The site on this ArsR family transcriptional regulator, from a Candidatus Woesearchaeota archaeon, poses a mixed chemical problem. Its largely helical surface sets leucines, valines and tyrosines beside lysines and a glutamate, so a binder must cover greasy patches while accommodating both kinds of charge. The binder here is a nanobody with three binding loops, CDR1 to CDR3.

Target sequence: MSKISEEKITKIKEEILSVLYEKSPKALFTKNIADLVIRDITFTQKLLLELEKKNLVSQVSKNSKGQDYLARKRWKLNPKVYSTYQKLV

Starting nanobody: QVQLVESGGGLVQAGGSLRLSCAASGRTFEIALTGWFRQAPGKEREFVAAIRSIGGKTYYADSVKGRFTISRDNAKNTVYLQMNSLKPEDTAVYYCAAIRYGSPTSLPASSFDYWGQGTQVTVSS

Backbone model:
Amino acid sequence: MSKISEEKITKIKEEILSVLYEKSPKALFTKNIADLVIRDITFTQKLLLELEKKNLVSQVSKNSKGQDYLARKRWKLNPKVYSTYQKLV
Amino acid sequence: QVQLVESGGGLVQAGGSLRLSCAASGRTFEIALTGWFRQAPGKEREFVAAIRSIGGKTYYADSVKGRFTISRDNAKNTVYLQMNSLKPEDTAVYYCAAIRYGSPTSLPASSFDYWGQGTQVTVSS
């Protein structure tokens, strides 16, 4: 279960950010991200929530009714990531 | 926190090559950019090269373009500086440095949040 080291968790978080960058501007469902990083959905969602707390990713999770769907959340990079790189001219 | 450790410095003859390594540990997912600075005795620290964590875009000082190549091995959380066609003017302490996402950013040293201890590179004529 939690046999994954902090070093490996850090690398999976980096992979998540990388796949979101490659697929930008398309927001990805948690399942799609999990498939791309080859991890289960629940673990991927945990890491996405941790990255969100650090303002590195943002949810695009509302349906046409404005409701959040936990299993159906879509994710994109937080604008902070893009603005950091734009300032590096 | 993030820690950066350089290695690979040493003595090399002019025209030779050397590869520096910068190993990162800790919360490395917070790093937006990793790069190298160098400082010769009596001079200010100067930018050498940098690489984005995402997308891999590279940046080089004019004085090293075509001779130095920066790269990243994501599996090892290590950034490399391959230095070819070395000149005595390249003699300096080389520092690894990194910028976090959200930091105020340009390429001067004041924008870098994390620094290694430095590794000496000496190029003899």

Residues are numbered sequentially along each chain, without an antibody numbering scheme. All structures and changes in binding are computed, and none has been checked by experiment. Every replacement is in the nanobody, and each variant is made from and compared with the working design, the best one so far.

## Variant 1: positions 52, 101 and 103

Binder Arg52 in CDR2 lies against target Tyr85 and hydrogen-bonds to its backbone. In CDR3, Tyr101 touches target Leu56, Val81, Thr84 and Tyr85, hydrogen-bonding to the last, while Ser103 has no steady contact. Do R52P, Y101L and S103T together weaken predicted binding?

Yes, severely. No reliable bound arrangement emerges. Two hydrogen-bonding side chains disappear at once, but no single replacement can be blamed.

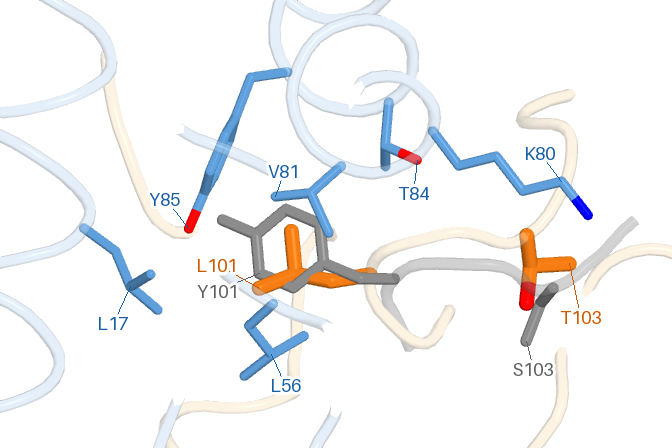
Y101L and S103T near target Leu56, Val81, Thr84 and Tyr85, with old side chains gray, new ones orange and target residues blue. Each close-up shows one of several predicted models, with close polar atoms joined by dashes; some don't hold up in repeat predictions, and the text doesn't count them.

## Variant 2: position 52

Would R52Y alone, changing the arginine that bonds to target Tyr85's backbone, hurt how the binder sticks?

Yes, it is predicted to hurt badly, and the binder cannot be placed with confidence. A rigid, neutral ring is probably a poor substitute for a flexible, positive chain reaching toward backbone oxygen.

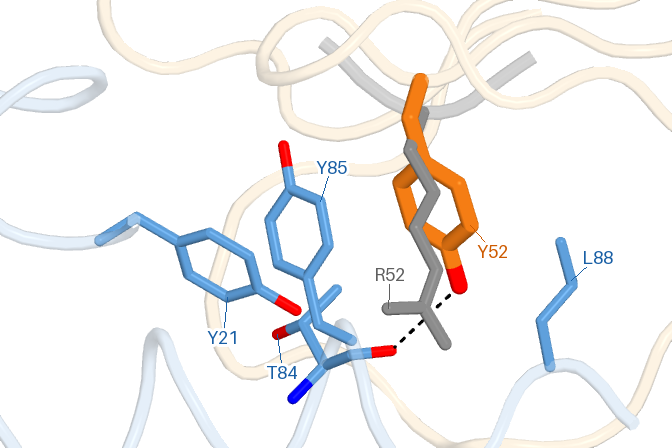
R52Y beside target Tyr21, Thr84, Tyr85 and Leu88.

## Variant 3: positions 32, 59 and 102

Binder Ala32 in CDR1 touches target Tyr85 and bonds to it through its backbone. Tyr59 in CDR2 rests on target Leu88, and the backbone of Gly102 in CDR3 bonds to target Thr84. With A32R, Y59H and G102S, does the binder become less sticky?

Yes, much less in the prediction, which gives no dependable complex. Enlarging two small residues may crowd the interface, though the change at 59 could matter as much.

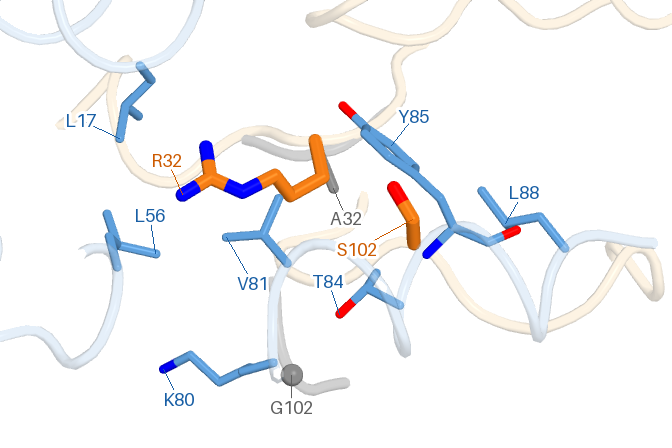
A32R and G102S, laid onto the earlier design's pose, near target Thr84, Tyr85 and Leu88.

## Variant 4: position 101

Binder Tyr101 spans target Leu56, Val81, Thr84 and Tyr85. What verdict does Y101M earn?

Strongly unfavourable: predicted binding falls, and the docking becomes uncertain. Methionine is greasy but has neither a flat ring nor a hydroxyl, so hydrophobicity alone seems insufficient for this patch.

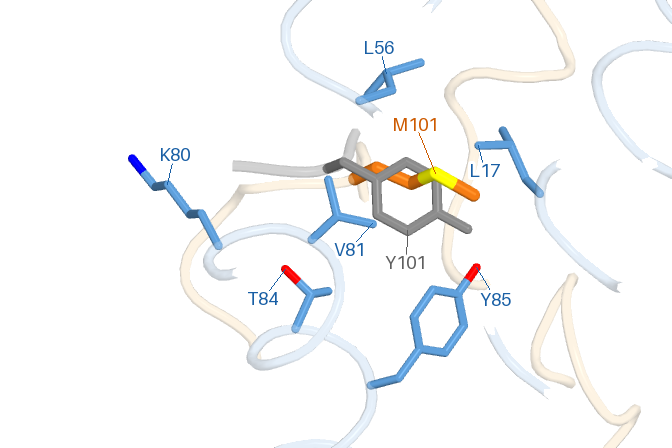
Y101M among target Leu56, Val81, Thr84 and Tyr85.

## Variant 5: positions 52, 53 and 101

Binder Arg52, Ser53 (through its backbone) and Tyr101 all hydrogen-bond to target Tyr85. Does combining R52M, S53T and Y101L weaken or strengthen binding?

It is predicted to weaken it greatly, leaving no trustworthy placement. Disturbing three partners of one target residue is a plausible cause, but their shares cannot be separated.

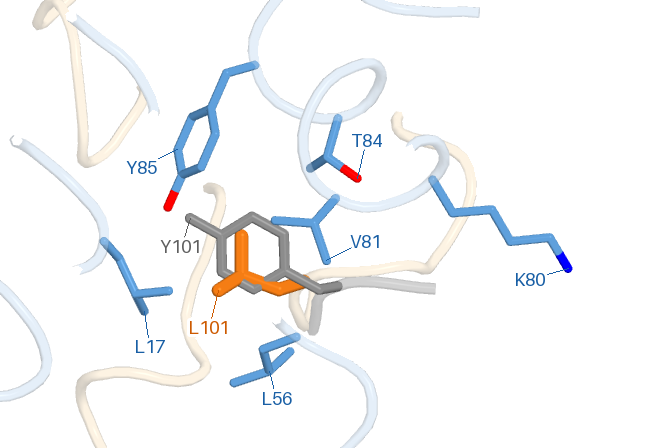
Y101L with target Leu56, Val81, Thr84 and Tyr85.

## Variant 6: positions 28, 30 and 101

In CDR1, Thr28 hydrogen-bonds to target Glu14 and Glu30 forms a salt bridge with target Lys54. Binder Tyr101 covers the patch around target Val81. Does a variant with T28S, E30Q and Y101I hold on as well as before?

No, its computed hold is far poorer, with no settled binding mode. Serine keeps a hydroxyl, but glutamine gives up the salt bridge's charge and isoleucine gives up the ring. Either loss could contribute.

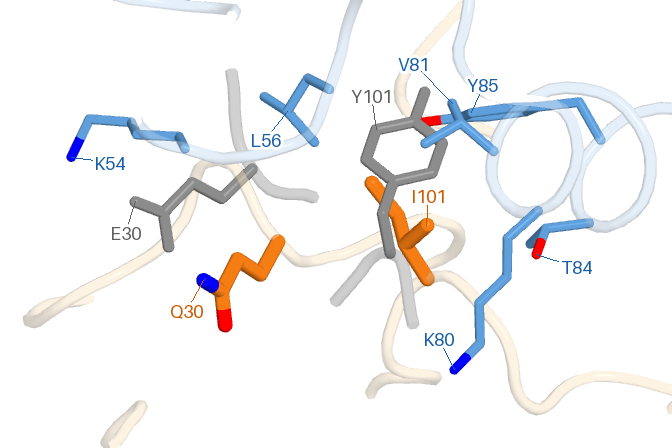
Y101I and E30Q near target Lys54, Leu56, Val81 and Tyr85.

## Variant 7: positions 32, 52 and 101

Binder Ala32, Arg52 and Tyr101 each touch and hydrogen-bond to target Tyr85. Do A32P, R52P and Y101F weaken binding?

Yes, sharply in the model, which finds no convincing fit. Prolines restrict the backbone and remove its hydrogen-bond donors, so they may distort both loops. That leaves open whether phenylalanine alone would serve at 101.

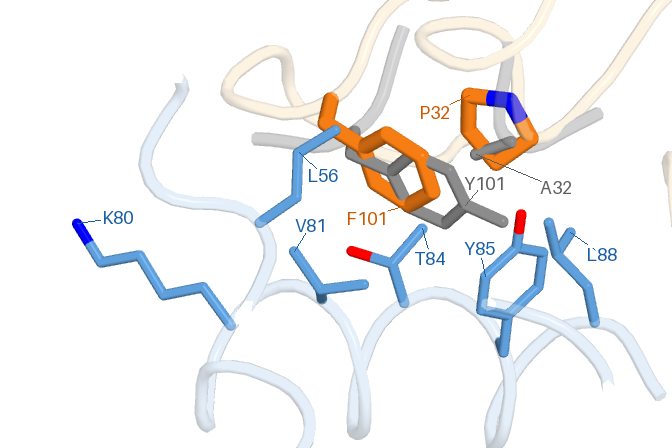
Y101F and A32P near target Val81, Thr84, Tyr85 and Leu88.

## Variant 8: position 27

Binder Arg27 in CDR1 sits close to target Lys54, another positive residue. Would R27Q hurt binding?

No, it is predicted to help. Gln27 hydrogen-bonds to the lysine, so a likely repulsion gives way to a polar attraction. This variant becomes the working design.

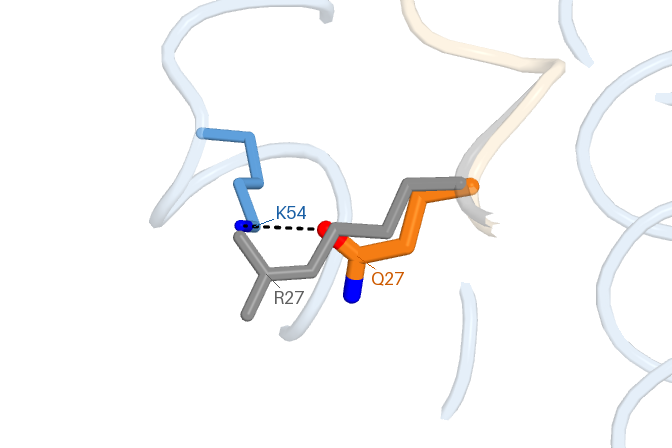
R27Q beside target Lys54.

## Variant 9: position 29

Binder Phe29 in CDR1 nestles among target Thr10, Lys13, Leu51, Lys54 and Leu56, and its backbone bonds to Glu14. With F29Y, does the binder become less sticky?

No, it is predicted to be about equally sticky. Tyr29 keeps most of those neighbours and leans on Glu14, but loses the backbone bond and the Lys54 contact. Elsewhere, binder Thr105 gains contact with target Thr84 and Leu88. The changes seem to balance, and the working design keeps Phe29.

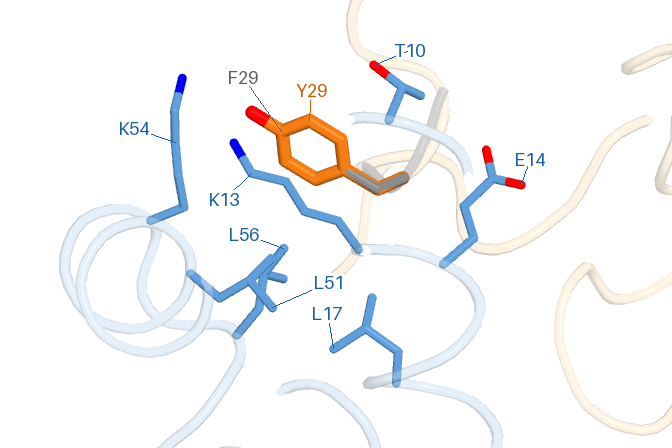
F29Y among target Thr10, Lys13, Glu14, Leu51 and Leu56.

## Variant 10: position 53

The backbone of binder Ser53 in CDR2 hydrogen-bonds to target Tyr85. What is the verdict on S53E?

Very unfavourable, as predicted binding drops steeply. The backbone bond is gone, and Glu53 lies near target Glu14, where the two negative charges probably repel.

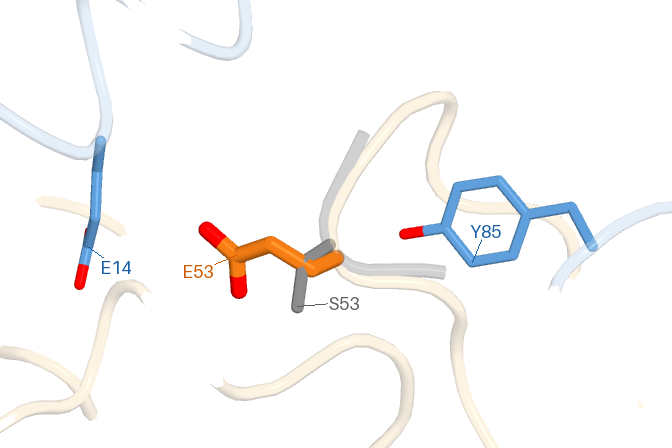
S53E with target Glu14 and Tyr85.

## Variant 11: positions 52, 104 and 105

Binder Arg52 engages target Tyr85. In CDR3, Pro104 has no steady contact and Thr105 bonds to target Thr84's backbone. Do R52Y, P104L and T105P weaken or strengthen binding?

They weaken it greatly in the prediction. Tyr52 bonds to target Thr84's backbone instead of Tyr85's and touches Tyr85 and Leu88. Binder Leu104, Pro105 and Leu107 meet target Lys87, Thr84 and Leu88 respectively. However, Pro105 makes no hydrogen bond and binder Ala32 loses hold of Tyr85, suggesting that the new packing cannot repay the disruption.

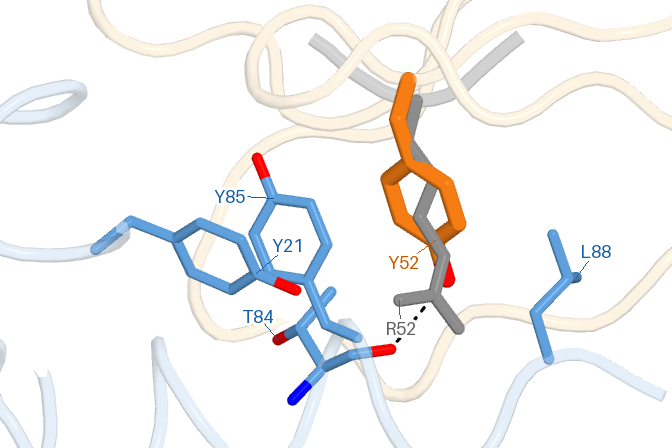
R52Y near target Thr84, Tyr85 and Leu88.

## Variant 12: position 52

Binder Arg52 lies along target Tyr85 and bonds to its backbone. Does the R52K variant hold on as well as before?

Yes, and it is expected to hold better. Lys52 keeps both interactions and adds a bond to target Leu88's backbone, which suggests that a slim, positive side chain suits this spot. The interface also shifts. Framework Asn77 bonds to target Lys11, and binder Thr105 settles against target Thr84 and Lys87. Binder Phe29 and Ala32 lose their backbone bonds, and Ile54 leaves target Leu17. R52K joins R27Q in the working design.

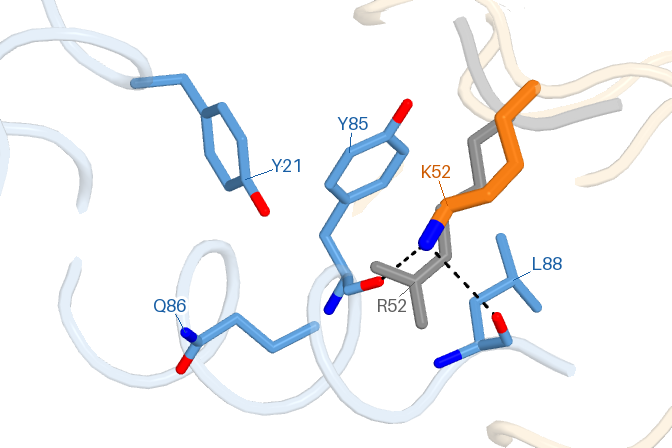
R52K beside target Tyr85, Gln86 and Leu88.

## Variant 13: position 105

Binder Thr105 now touches target Thr84 and Lys87 and shares a backbone-to-backbone hydrogen bond with Val89. Does T105P weaken binding?

Yes, by a wide computed margin. Pro105 touches target Lys87 and Leu88, but the Val89 bond vanishes. Proline has neither a backbone NH nor a hydroxyl, which probably explains why it makes no hydrogen bond here or in variant 11.

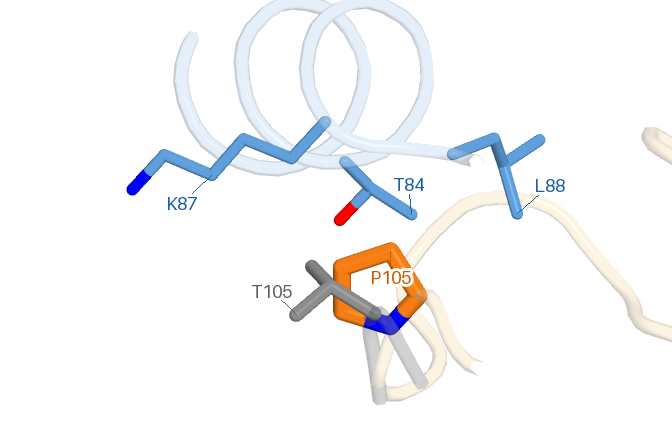
T105P with target Thr84, Lys87 and Leu88.

## Variant 14: position 59

Binder Tyr59 now rests against target Val89. Would Y59I hurt binding?

Yes, it is predicted to hurt a great deal, and the binder's position becomes unreliable. The shorter, branched isoleucine may fail to reach the target or to support the loop, though one lost contact hardly explains so large an effect.

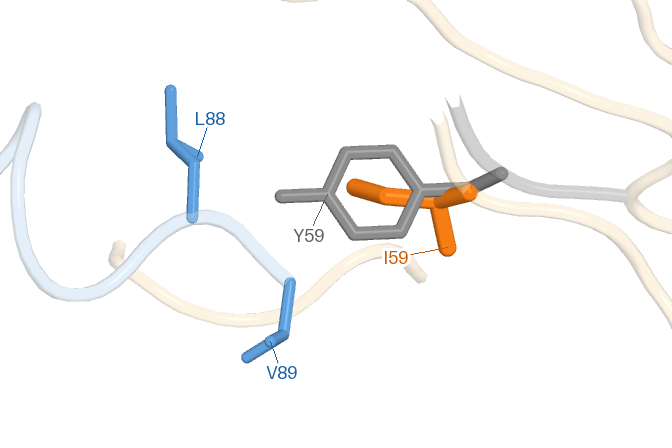
Y59I near target Leu88 and Val89.

## Variant 15: position 27

Binder Gln27 hydrogen-bonds to target Lys54. With Q27R, does the binder become less sticky?

Yes, the model makes it less sticky. Arg27 touches the lysine, but the hydrogen bond is lost and two positive charges are neighbours again. This reversal supports the charge explanation for variant 8.

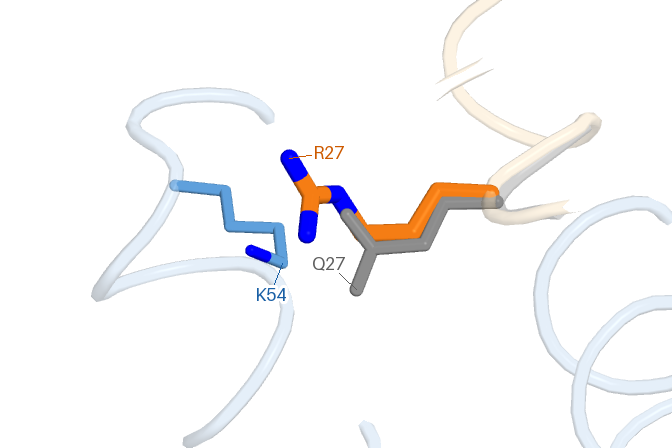
Q27R beside target Lys54.

## Variant 16: position 29

Binder Phe29 now contacts target Thr10, Lys13, Glu14, Leu51, Lys54 and Leu56. What verdict does F29W earn?

Strongly unfavourable for predicted binding. Trp29 keeps all these neighbours except Glu14, so the contacts explain little. Its double ring may be too bulky for a hollow that accepts phenylalanine or tyrosine.

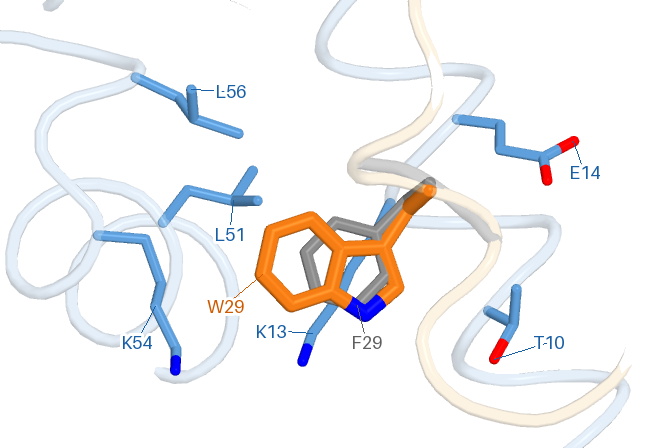
F29W among target Thr10, Lys13, Leu51, Lys54 and Leu56.

## Variant 17: positions 29, 54 and 103

Binder Phe29 occupies that same hollow. Ile54 in CDR2 touches target Ser18, Tyr21 and Tyr85, with a backbone bond to Tyr85, and Ser103 only grazes target Thr84. Do F29Y, I54L and S103N weaken or strengthen binding?

They are predicted to strengthen it. Leu54 keeps the isoleucine's contacts and also reaches target Leu17. Tyr29 gives up the target Lys54 contact, and Asn103 still only brushes Thr84. Since F29Y was neutral earlier, leucine's fit is a plausible source of the gain, but it is never tested alone. All three replacements enter the working design.

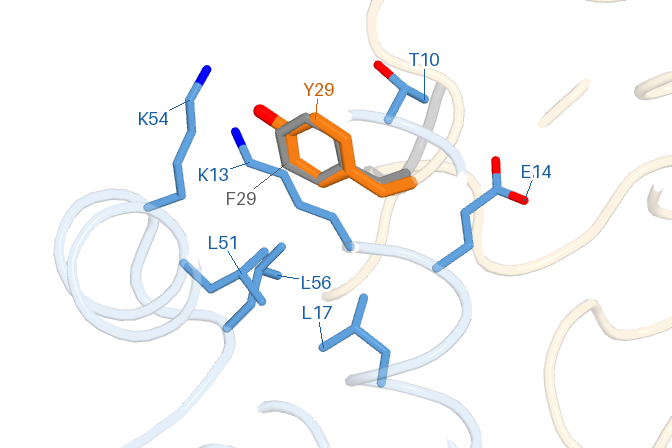
F29Y with target Thr10, Lys13, Glu14, Leu17, Leu51 and Leu56.

## What this target wants

Variant 17 is the best design overall, carrying R27Q, F29Y, R52K, I54L and S103N. It is predicted to bind far better than the starting nanobody, with a confidently modelled interface.

Final nanobody: QVQLVESGGGLVQAGGSLRLSCAASGQTYEIALTGWFRQAPGKEREFVAAIKSLGGKTYYADSVKGRFTISRDNAKNTVYLQMNSLKPEDTAVYYCAAIRYGNPTSLPASSFDYWGQGTQVTVSS

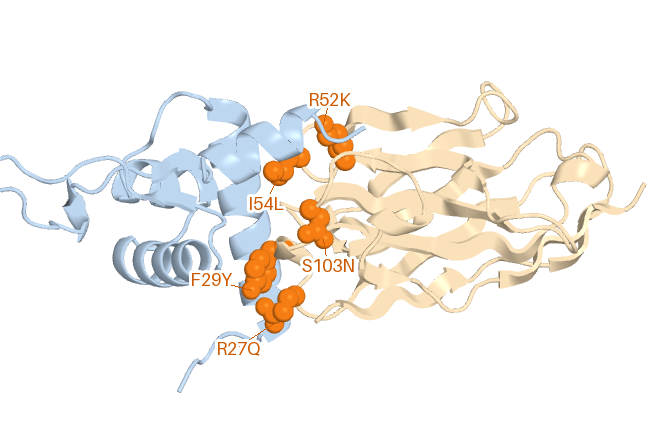
The whole final complex, with the target pale blue, the binder pale orange and side chains that differ from the start as orange spheres.

The predictions favor a binder that surrounds target Tyr85, using a small alanine at 32, a flexible positive residue at 52 (lysine over arginine), a hydrophobic side chain such as leucine at 54, and tyrosine at 101. They favor a single aromatic ring at 29, facing target Leu51 and Leu56. At the target's chain end, they favor keeping binder Tyr59 and a hydrogen-bonding Thr105, with Leu33 and Leu107 adding greasy contact.

The polar rim calls for matched partners. Binder Glu30 pairs with target Lys54, while Thr28 and framework Arg72 engage target Glu14. Neutral glutamine is favored at 27, although its bond to Lys54 is not seen in the final model.

The predictions argue against positive charge at binder position 27, negative charge at 53, tryptophan at 29, tyrosine at 52, isoleucine at 59, methionine at 101 and proline at 105. In this set of models, extra packing does not make up for a like-charge pairing or for disrupted hydrogen bonds to the target's backbone.